The site on 7,8-dihydroneopterin aldolase posed a problem of mixed chemistry. Its largely helical surface set leucine and isoleucine among acidic, basic and neutral polar side chains, so a binder had to cover hydrocarbon without leaving nearby polar groups short of partners. The binder was a nanobody of 113 residues. All structures were models, and every effect on binding was judged by computation rather than measured.

Target sequence: MSSIELKESTNHIEKPLNKKVKCTAINVHNIPCYCSIGIHSEEKKLGQKLFIDVHVDVASDKLTNSDDINDTFSYVDIYKTVQRIAQSKPHSLIETLAEDLALSFLQHSFVLKARVIVRKPHIPFPEFQGDVSVEVERTK

Starting nanobody: QVQLVESGGGLVQPGRSLRLSCAASGYSVSILNMAWYRQAPGKQRELVASITGDGDIKYADSVKGRFTISRDNGKNTVYLQMNSLKPEDTAVYYCNVIYLGYWGQGTQVTVSS

The two are predicted to dock like this:
Amino acid sequence: MSSIELKESTNHIEKPLNKKVKCTAINVHNIPCYCSIGIHSEEKKLGQKLFIDVHVDVASDKLTNSDDINDTFSYVDIYKTVQRIAQSKPHSLIETLAEDLALSFLQHSFVLKARVIVRKPHIPFPEFQGDVSVEVERTK
Amino acid sequence: QVQLVESGGGLVQPGRSLRLSCAASGYSVSILNMAWYRQAPGKQRELVASITGDGDIKYADSVKGRFTISRDNGKNTVYLQMNSLKPEDTAVYYCNVIYLGYWGQGTQVTVSS
Repeated sequence: MSSIELKESTNHIEKPLNKKVKCTAINVHNIPCYCSIGIHSEEKKLGQKLFIDVHVDVASDKLTNSDDINDTFSYVDIYKTVQRIAQSKPHSLIETLAEDLALSFLQHSFVLKARVIVRKPHIPFPEFQGDVSVEVERTK
Repeated sequence: QVQLVESGGGLVQPGRSLRLSCAASGYSVSILNMAWYRQAPGKQRELVASITGDGDIKYADSVKGRFTISRDNGKNTVYLQMNSLKPEDTAVYYCNVIYLGYWGQGTQVTVSS
């Protein structure tokens, strides 16, 4: 962790983000995720496919030197984060997964707001043909 | 919201050990980027150690080789094992979720003869 990151960590305690900061929205839609979701042991063992949308606002001044991929926050970081968090533990509820995802995105110095939608397209109720989704939006 | 409770501080003699605990609630420590900071009287708060959700660990130079940060996901707790304590380690120790501004109330560590 660099000396710059130490100062940024300390500043998060005392200062709200400046509303004059330019923001760039990064959106990734329909991320497929195969993960253990549900409250029943057999449901968890089988896993299921979810679809996840992520929308993050990133401070644009952190992107001004963005040609160096190692110094940026990108859609690749979003995809990787979704996969890591979804696999980090079993989740009983898609609400918990959505919350964990939003929190994880906010733990990047570049991210100001995260909105996460988790969609469960196949519900194991007889005759039910709909889906269920949860949306979480959180800011620093 | 994340709530953090530190414990394990106390008065100890130089050369002895303490283990601090930071119990988290609201979220699993497996996804939190956690750090220990300390603040001695009249001094600025300084980073001691950090552990990210994916397991990256860093230490301040002044504590390398003496302090160890670790995580127990089952107990939802982050630890700071402090060995070979010195009088200059005397401070209030705080745990924190990096970049999100969640802090514990702190636990006092005093190292004196």

Numbering ran sequentially along each chain, with no antibody scheme applied. At the outset, the nanobody's CDR1 lay against target Ile85, Lys89, Glu99, Asp100, Leu103 and Gln107, while CDR3 reached from Leu103 through Leu106–Ser109 to Lys140. Each design was compared with the reference, the best sequence up to that point.

Design 1 changed tyrosine 27 to phenylalanine in CDR1 and was a poorer predicted binder. Tyr27 had hydrogen-bonded to target Glu99 and rested against both it and Leu103. Phenylalanine kept the ring without the hydroxyl, but the model could not place the variant reliably, leaving the cause open.

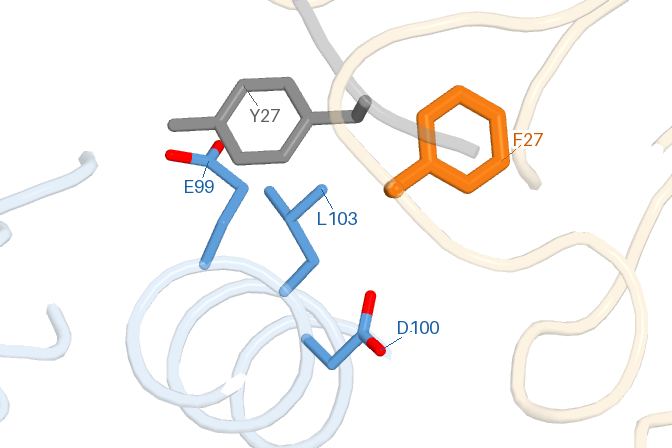
Tyrosine 27 to phenylalanine is shown near target Glu99, Asp100 and Leu103, with the old side chain gray, the new one orange and the target blue. Each close-up shows one of several predicted models, with close polar atoms joined by dashes; the description keeps to bonds found in a majority of the models.

Design 2 substituted isoleucine 98 to glutamine in CDR3, and the modelled interface improved. Both side chains only grazed target Gln107, but the nanobody shifted and its Val97 came to rest against that residue. The benefit was therefore probably indirect. This design became the reference.

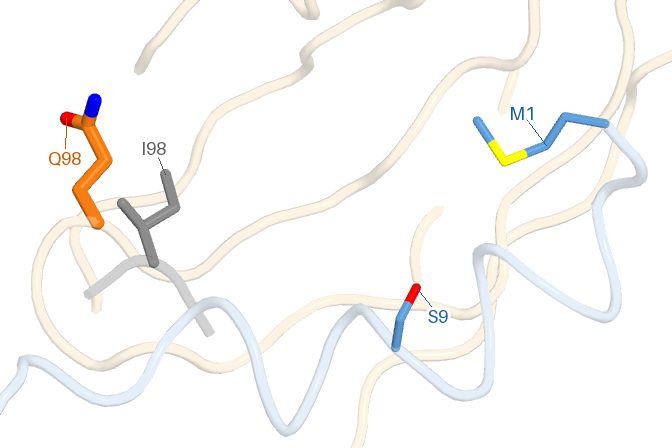
Isoleucine 98 to glutamine is shown with target Met1 and Ser9.

Design 3 combined aspartate 54 to histidine in CDR2 with valine 97 to histidine in CDR3 and was predicted to be severely damaging. Asp54 had lain against target Arg84, and Val97 against Gln107. Removing an acid beside arginine or crowding the glutamine with a ring could each have hurt, but no dependable pose emerged.

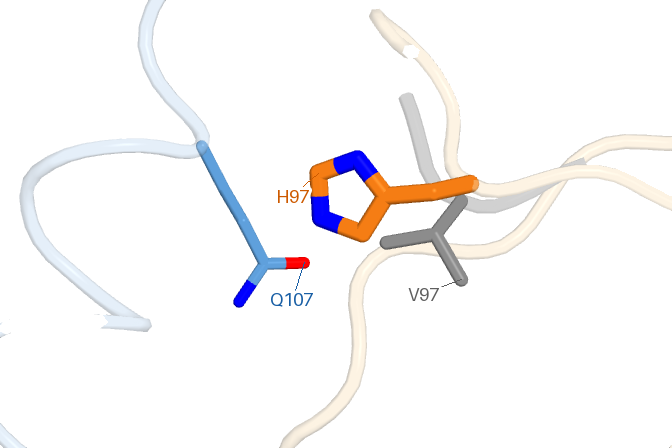
Valine 97 to histidine is overlaid on the earlier pose beside target Gln107.

Design 4, tyrosine 27 to glutamate with glutamine 98 to phenylalanine, came out far behind in the prediction. It put an acid where Tyr27 had bonded to target Glu99, inviting repulsion, and undid the newly adopted Gln98. The binding geometry was unresolved, and neither substitution could be singled out.

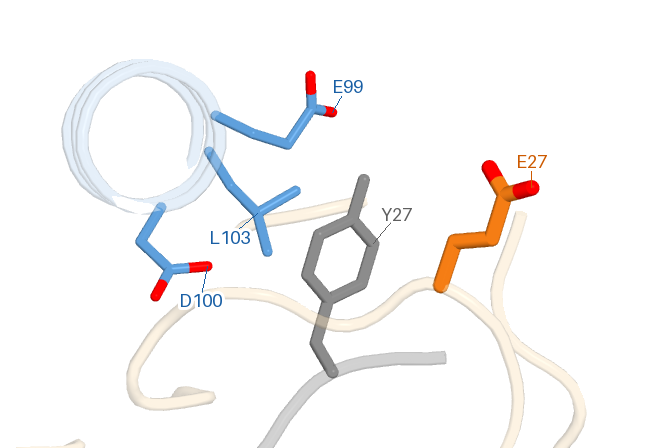
Tyrosine 27 to glutamate is overlaid on the earlier pose near target Glu99, Asp100 and Leu103.

Design 5 changed tyrosine 27 to proline, serine 30 to aspartate and leucine 32 to arginine in CDR1, plus glycine 101 to isoleucine in CDR3. It was expected to reduce affinity sharply. Ser30 had only brushed target Arg84 and Ser88, Leu32 had brushed Leu103 and Gln107, and Gly101 had no consistent partner. Proline and new charges may have disturbed CDR1, though there was no trustworthy pose to check.

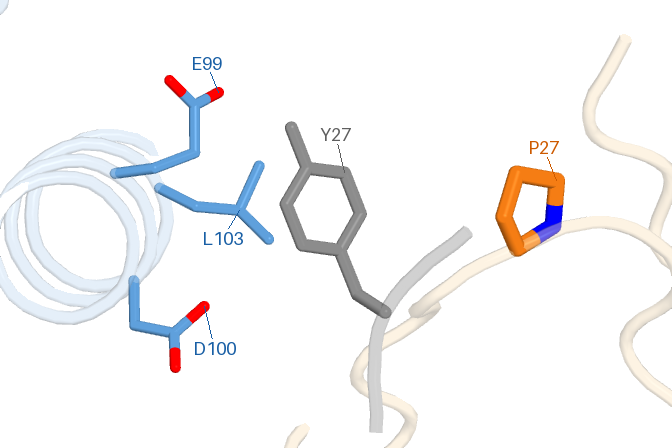
Tyrosine 27 to proline is overlaid on the earlier pose near target Glu99, Asp100 and Leu103.

Design 6 carried serine 30 to alanine, leucine 32 to phenylalanine, glycine 101 to glutamate and tyrosine 102 to phenylalanine, and was a much poorer predicted binder. The original residues had touched the target lightly or not at all, yet the model found no convincing placement. The contacts did not explain the loss.

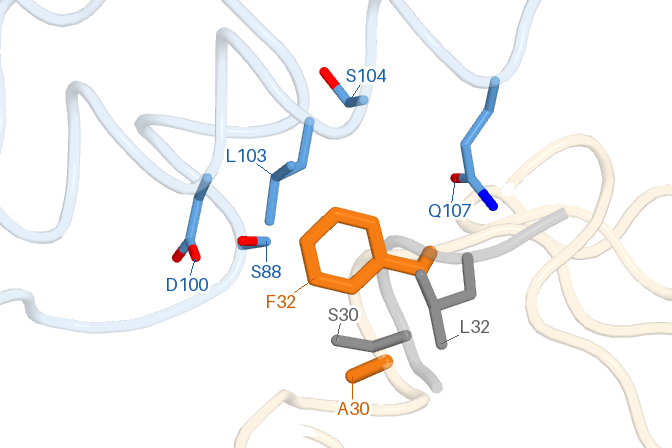
Leucine 32 to phenylalanine and serine 30 to alanine are shown with target Ser88, Asp100, Leu103, Ser104 and Gln107.

Design 7 paired methionine 34 to isoleucine in CDR1 with tyrosine 99 to histidine in CDR3 and was expected to enhance affinity. Position 34 made no steady target contact before or after. His99 kept the tyrosine's contacts with target Gln107, His108 and Ser109 but lost its backbone hydrogen bond to Lys140, against which nanobody Leu100 now settled in a shifted pose. The smaller ring may have suited this polar loop, or Ile34 may have acted from within the nanobody. Both were carried into the new reference.

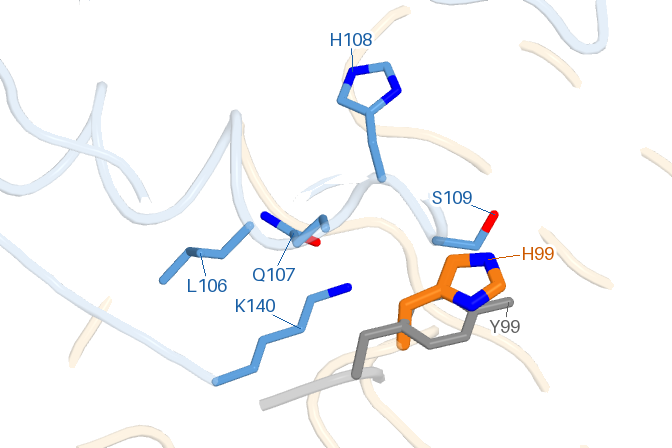
Tyrosine 99 to histidine is shown with target Leu106, Gln107, His108, Ser109 and Lys140.

Design 8 introduced tyrosine 27 to methionine, isoleucine 31 to valine, histidine 99 to leucine and leucine 100 to histidine. The modelled interface deteriorated greatly. Ile31 had covered target Ile85 and Asp100, its backbone bonding to Gln107, while Leu100 had met Leu103, Leu106, Gln107 and Lys140. Both CDR1 and CDR3 were thus altered at their contact points, and without a reliable pose the blame could not be divided.

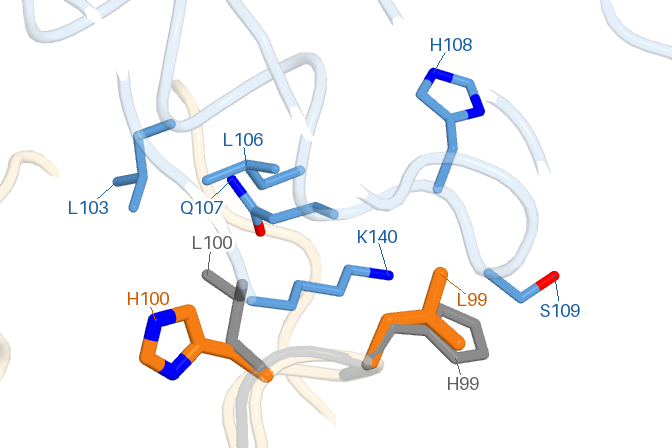
Leucine 100 to histidine and histidine 99 to leucine are overlaid on the earlier pose near target Leu103, Leu106–Ser109 and Lys140.

Design 9, glycine 53 to glutamine in CDR2, was predicted to be tolerated, with little change. Glycine had scarcely reached target Arg84, whereas glutamine lay against Arg84 and Ser104 and hydrogen-bonded to both. The pose shifted, and nanobody Asp54 formed a salt bridge with Arg84. These exposed bonds may only have repaid the cost of displacing water, and the reference was kept.

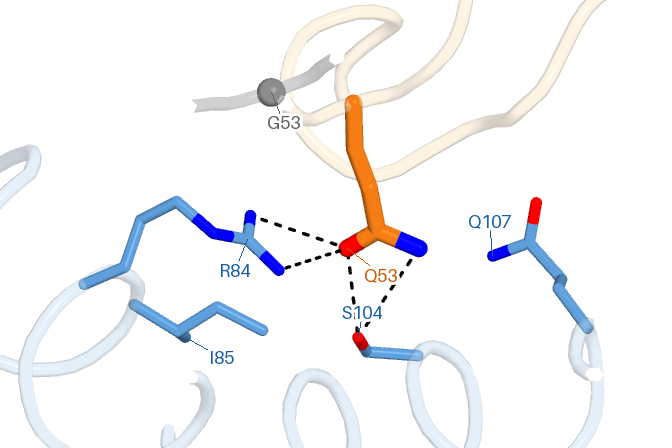
Glycine 53 to glutamine is shown with target Arg84, Ile85, Ser104 and Gln107.

Design 10 brought together tyrosine 27 to alanine, glycine 53 to glutamine, aspartate 54 to glutamate and glycine 101 to serine, and came out ahead in the prediction. Ala27 gave up the bond to target Glu99 and only skimmed Leu103, so that bond was dispensable here. Gln53 again bonded to Arg84 and Ser104, Glu54 formed a salt bridge with Arg84, and Ser101 had no steady partner. As the nanobody moved, its Leu32 replaced its Leu100 against target Leu103. The longer acid plausibly reached the arginine more easily, but its contribution was not isolated. All four substitutions entered the reference.

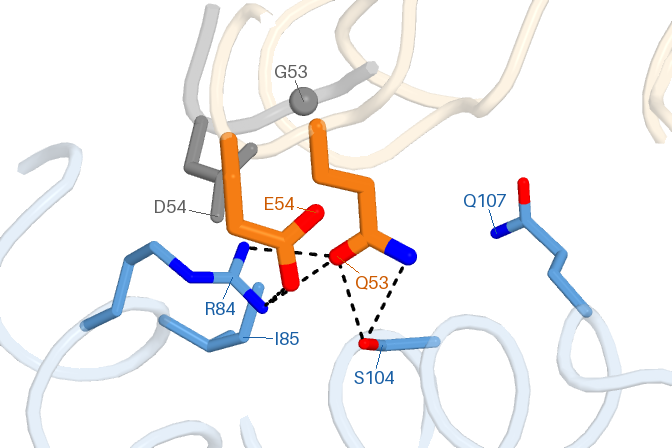
Glycine 53 to glutamine and aspartate 54 to glutamate are shown with target Arg84, Ile85, Ser104 and Gln107.

Design 11 changed valine 97 to serine and was a far poorer predicted binder. Serine hydrogen-bonded to target Gln107, where valine had offered a nonpolar surface. In the altered pose, nanobody Ile31 reached Leu103 and Gln53 bonded to the Ser104 backbone, but Ile31 lost its backbone bond to Gln107, and Leu100 left Leu106 and Gln107. Valine's compact shape apparently supported an arrangement worth more than the new bonds.

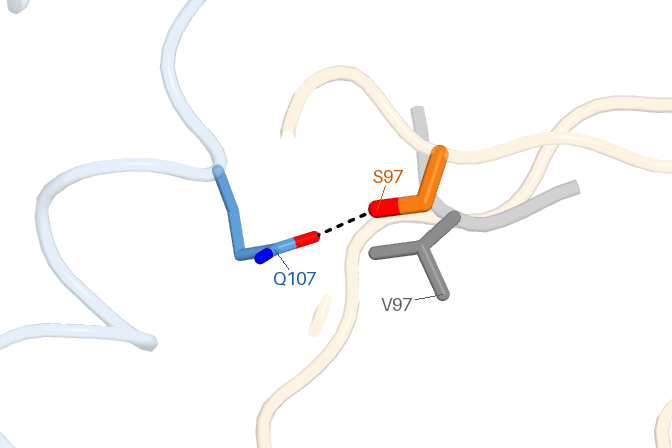
Valine 97 to serine is shown beside target Gln107.

Design 12, alanine 27 to aspartate with histidine 99 to lysine, was expected to reduce affinity substantially. It placed an acid near target Glu99 and Asp100, and replaced the ring against Gln107–Ser109 with a positive charge not far from Lys140. Either could have caused repulsion, but the pose was too uncertain to tell.

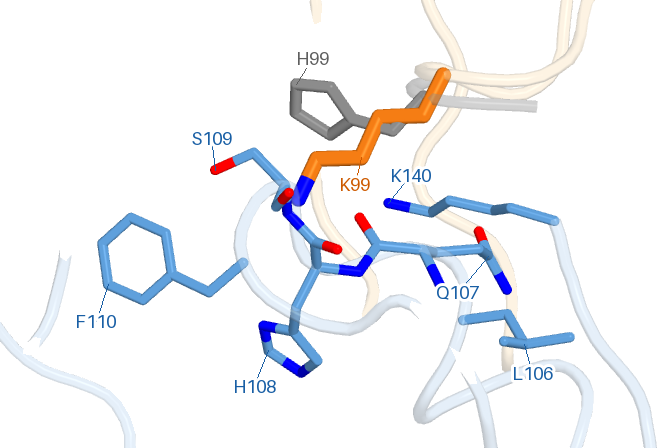
Histidine 99 to lysine is overlaid on the earlier pose near target Leu106–Phe110 and Lys140.

Design 13 changed alanine 27 to tryptophan and serine 28 to tryptophan, and fell far behind in the prediction. Trp27 covered target Glu99, Asp100 and Leu103, and Trp28 lay against Lys89, where the small residues had made only glancing contact. Contact increased, but bulky rings over charged groups may have shed water without supplying replacement partners.

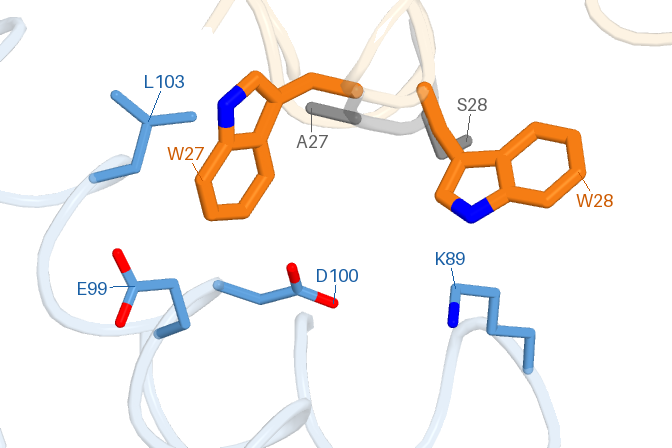
Alanine 27 to tryptophan and serine 28 to tryptophan are shown with target Lys89, Glu99, Asp100 and Leu103.

Design 14 reverted glutamine 53 to glycine and was about level in the prediction. The hydrogen bonds to target Arg84 and Ser104 disappeared, leaving only a faint touch on Arg84. As in design 9, they seemed to contribute little overall. The reference retained Gln53.

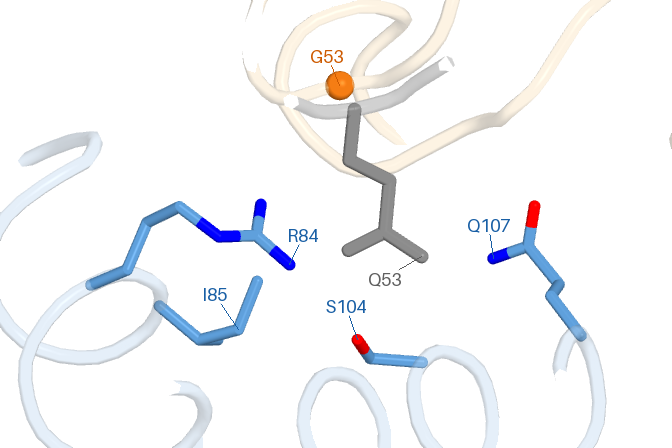
Glutamine 53 to glycine is shown with target Arg84, Ile85, Ser104 and Gln107.

Design 15, leucine 100 to methionine, left predicted affinity essentially unchanged. Methionine met the same target residues, Leu106, Gln107 and Lys140, suggesting that another nonpolar chain of similar size could serve. Leucine stayed in the reference.

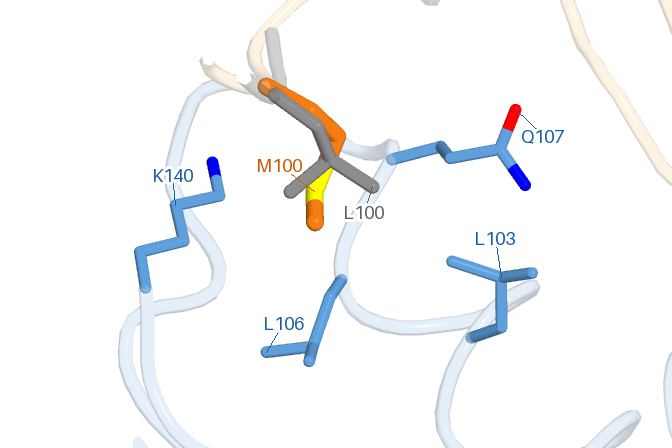
Leucine 100 to methionine is shown with target Leu103, Leu106, Gln107 and Lys140.

Design 16 changed leucine 100 to asparagine, and the modelled interface deteriorated severely. Asparagine held none of leucine's contacts. The nanobody shifted, losing the contacts of its Leu32 with target Leu103 and its Val97 with Gln107, along with the Ile31 backbone bond. New bonds from Asn33 and Gln53 to the target backbone, and Ile31 meeting Leu103, did not compensate. A short amide probably could not replace hydrocarbon against Leu106 and the aliphatic stem of Lys140.

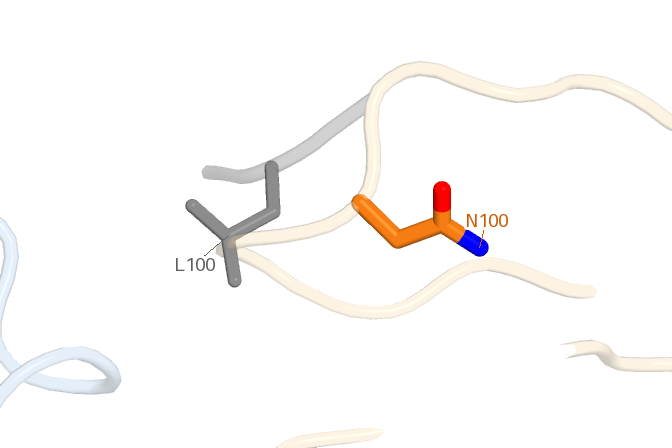
Leucine 100 to asparagine is shown with the old binder laid onto the new pose and no target residue close enough to draw.

Design 17 combined asparagine 33 to tyrosine in CDR1 with leucine 100 to methionine and was predicted to be highly damaging. Asn33 had sat against target Gln107 and bonded to it through its own backbone. No reliable pose was obtained, but since Met100 alone had been tolerated, the likely cause was the large tyrosine crowding Gln107.

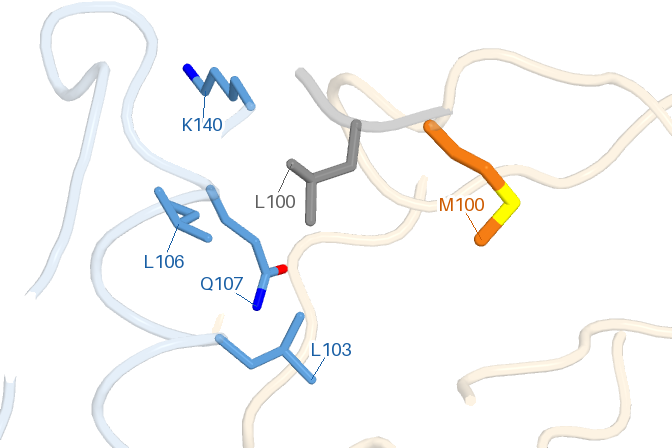
Leucine 100 to methionine is overlaid on the earlier pose near target Leu103, Leu106, Gln107 and Lys140.

Design 18, histidine 99 to glutamine, was predicted to be neutral. Glutamine kept the contacts with target Gln107 and Ser109 but not His108, suggesting that a neutral polar chain could stand in for the ring. The reference was unchanged.

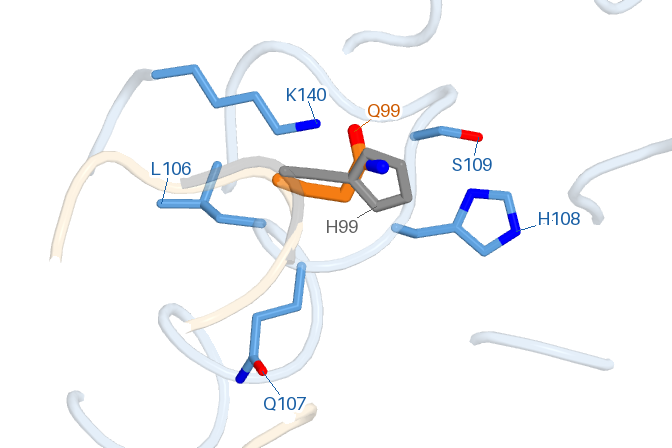
Histidine 99 to glutamine is shown with target Leu106, Gln107, His108, Ser109 and Lys140.

The best overall was design 10, which differed from the start by Ala27, Ile34, Gln53, Glu54, Gln98, His99 and Ser101. It was a far better predicted binder than the starting nanobody, although confidence in its modelled interface was only moderate.

Final nanobody: QVQLVESGGGLVQPGRSLRLSCAASGASVSILNIAWYRQAPGKQRELVASITQEGDIKYADSVKGRFTISRDNGKNTVYLQMNSLKPEDTAVYYCNVQHLSYWGQGTQVTVSS

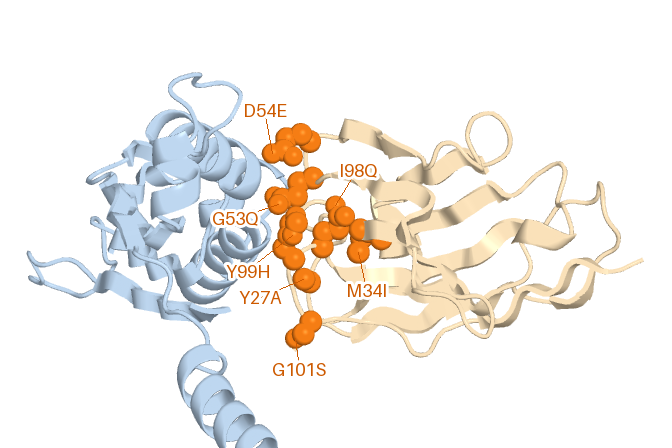
The final complex is shown with the target pale blue, the binder pale orange and the substituted side chains as orange spheres.

The predictions favored a binder that closely surrounded target Gln107, using the backbones of Ile31 and Asn33 for hydrogen bonds and a compact, nonpolar Val97 alongside. They favored aliphatic residues on the neighboring hydrophobic surface: Ile31 at target Ile85, Leu32 at Leu103, and leucine or methionine at nanobody position 100 against Leu106 and Lys140. Histidine or glutamine suited position 99, facing the target's Gln107–Ser109 stretch. The best design also had an acid at position 54 opposite target Arg84, a small residue at 27 and Gln98, of which only Gln98 showed a benefit on its own. Position 53 accepted glycine or glutamine equally.

The predictions disfavored short polar replacements at nanobody positions 97 and 100 and, less certainly because they came in combinations, bulky rings at 28 and 33 and tryptophan or acids at 27. Added hydrogen bonds or contact area did not reliably help, and the hydrogen bonds gained as the fit around target Gln107 loosened did not make up for it.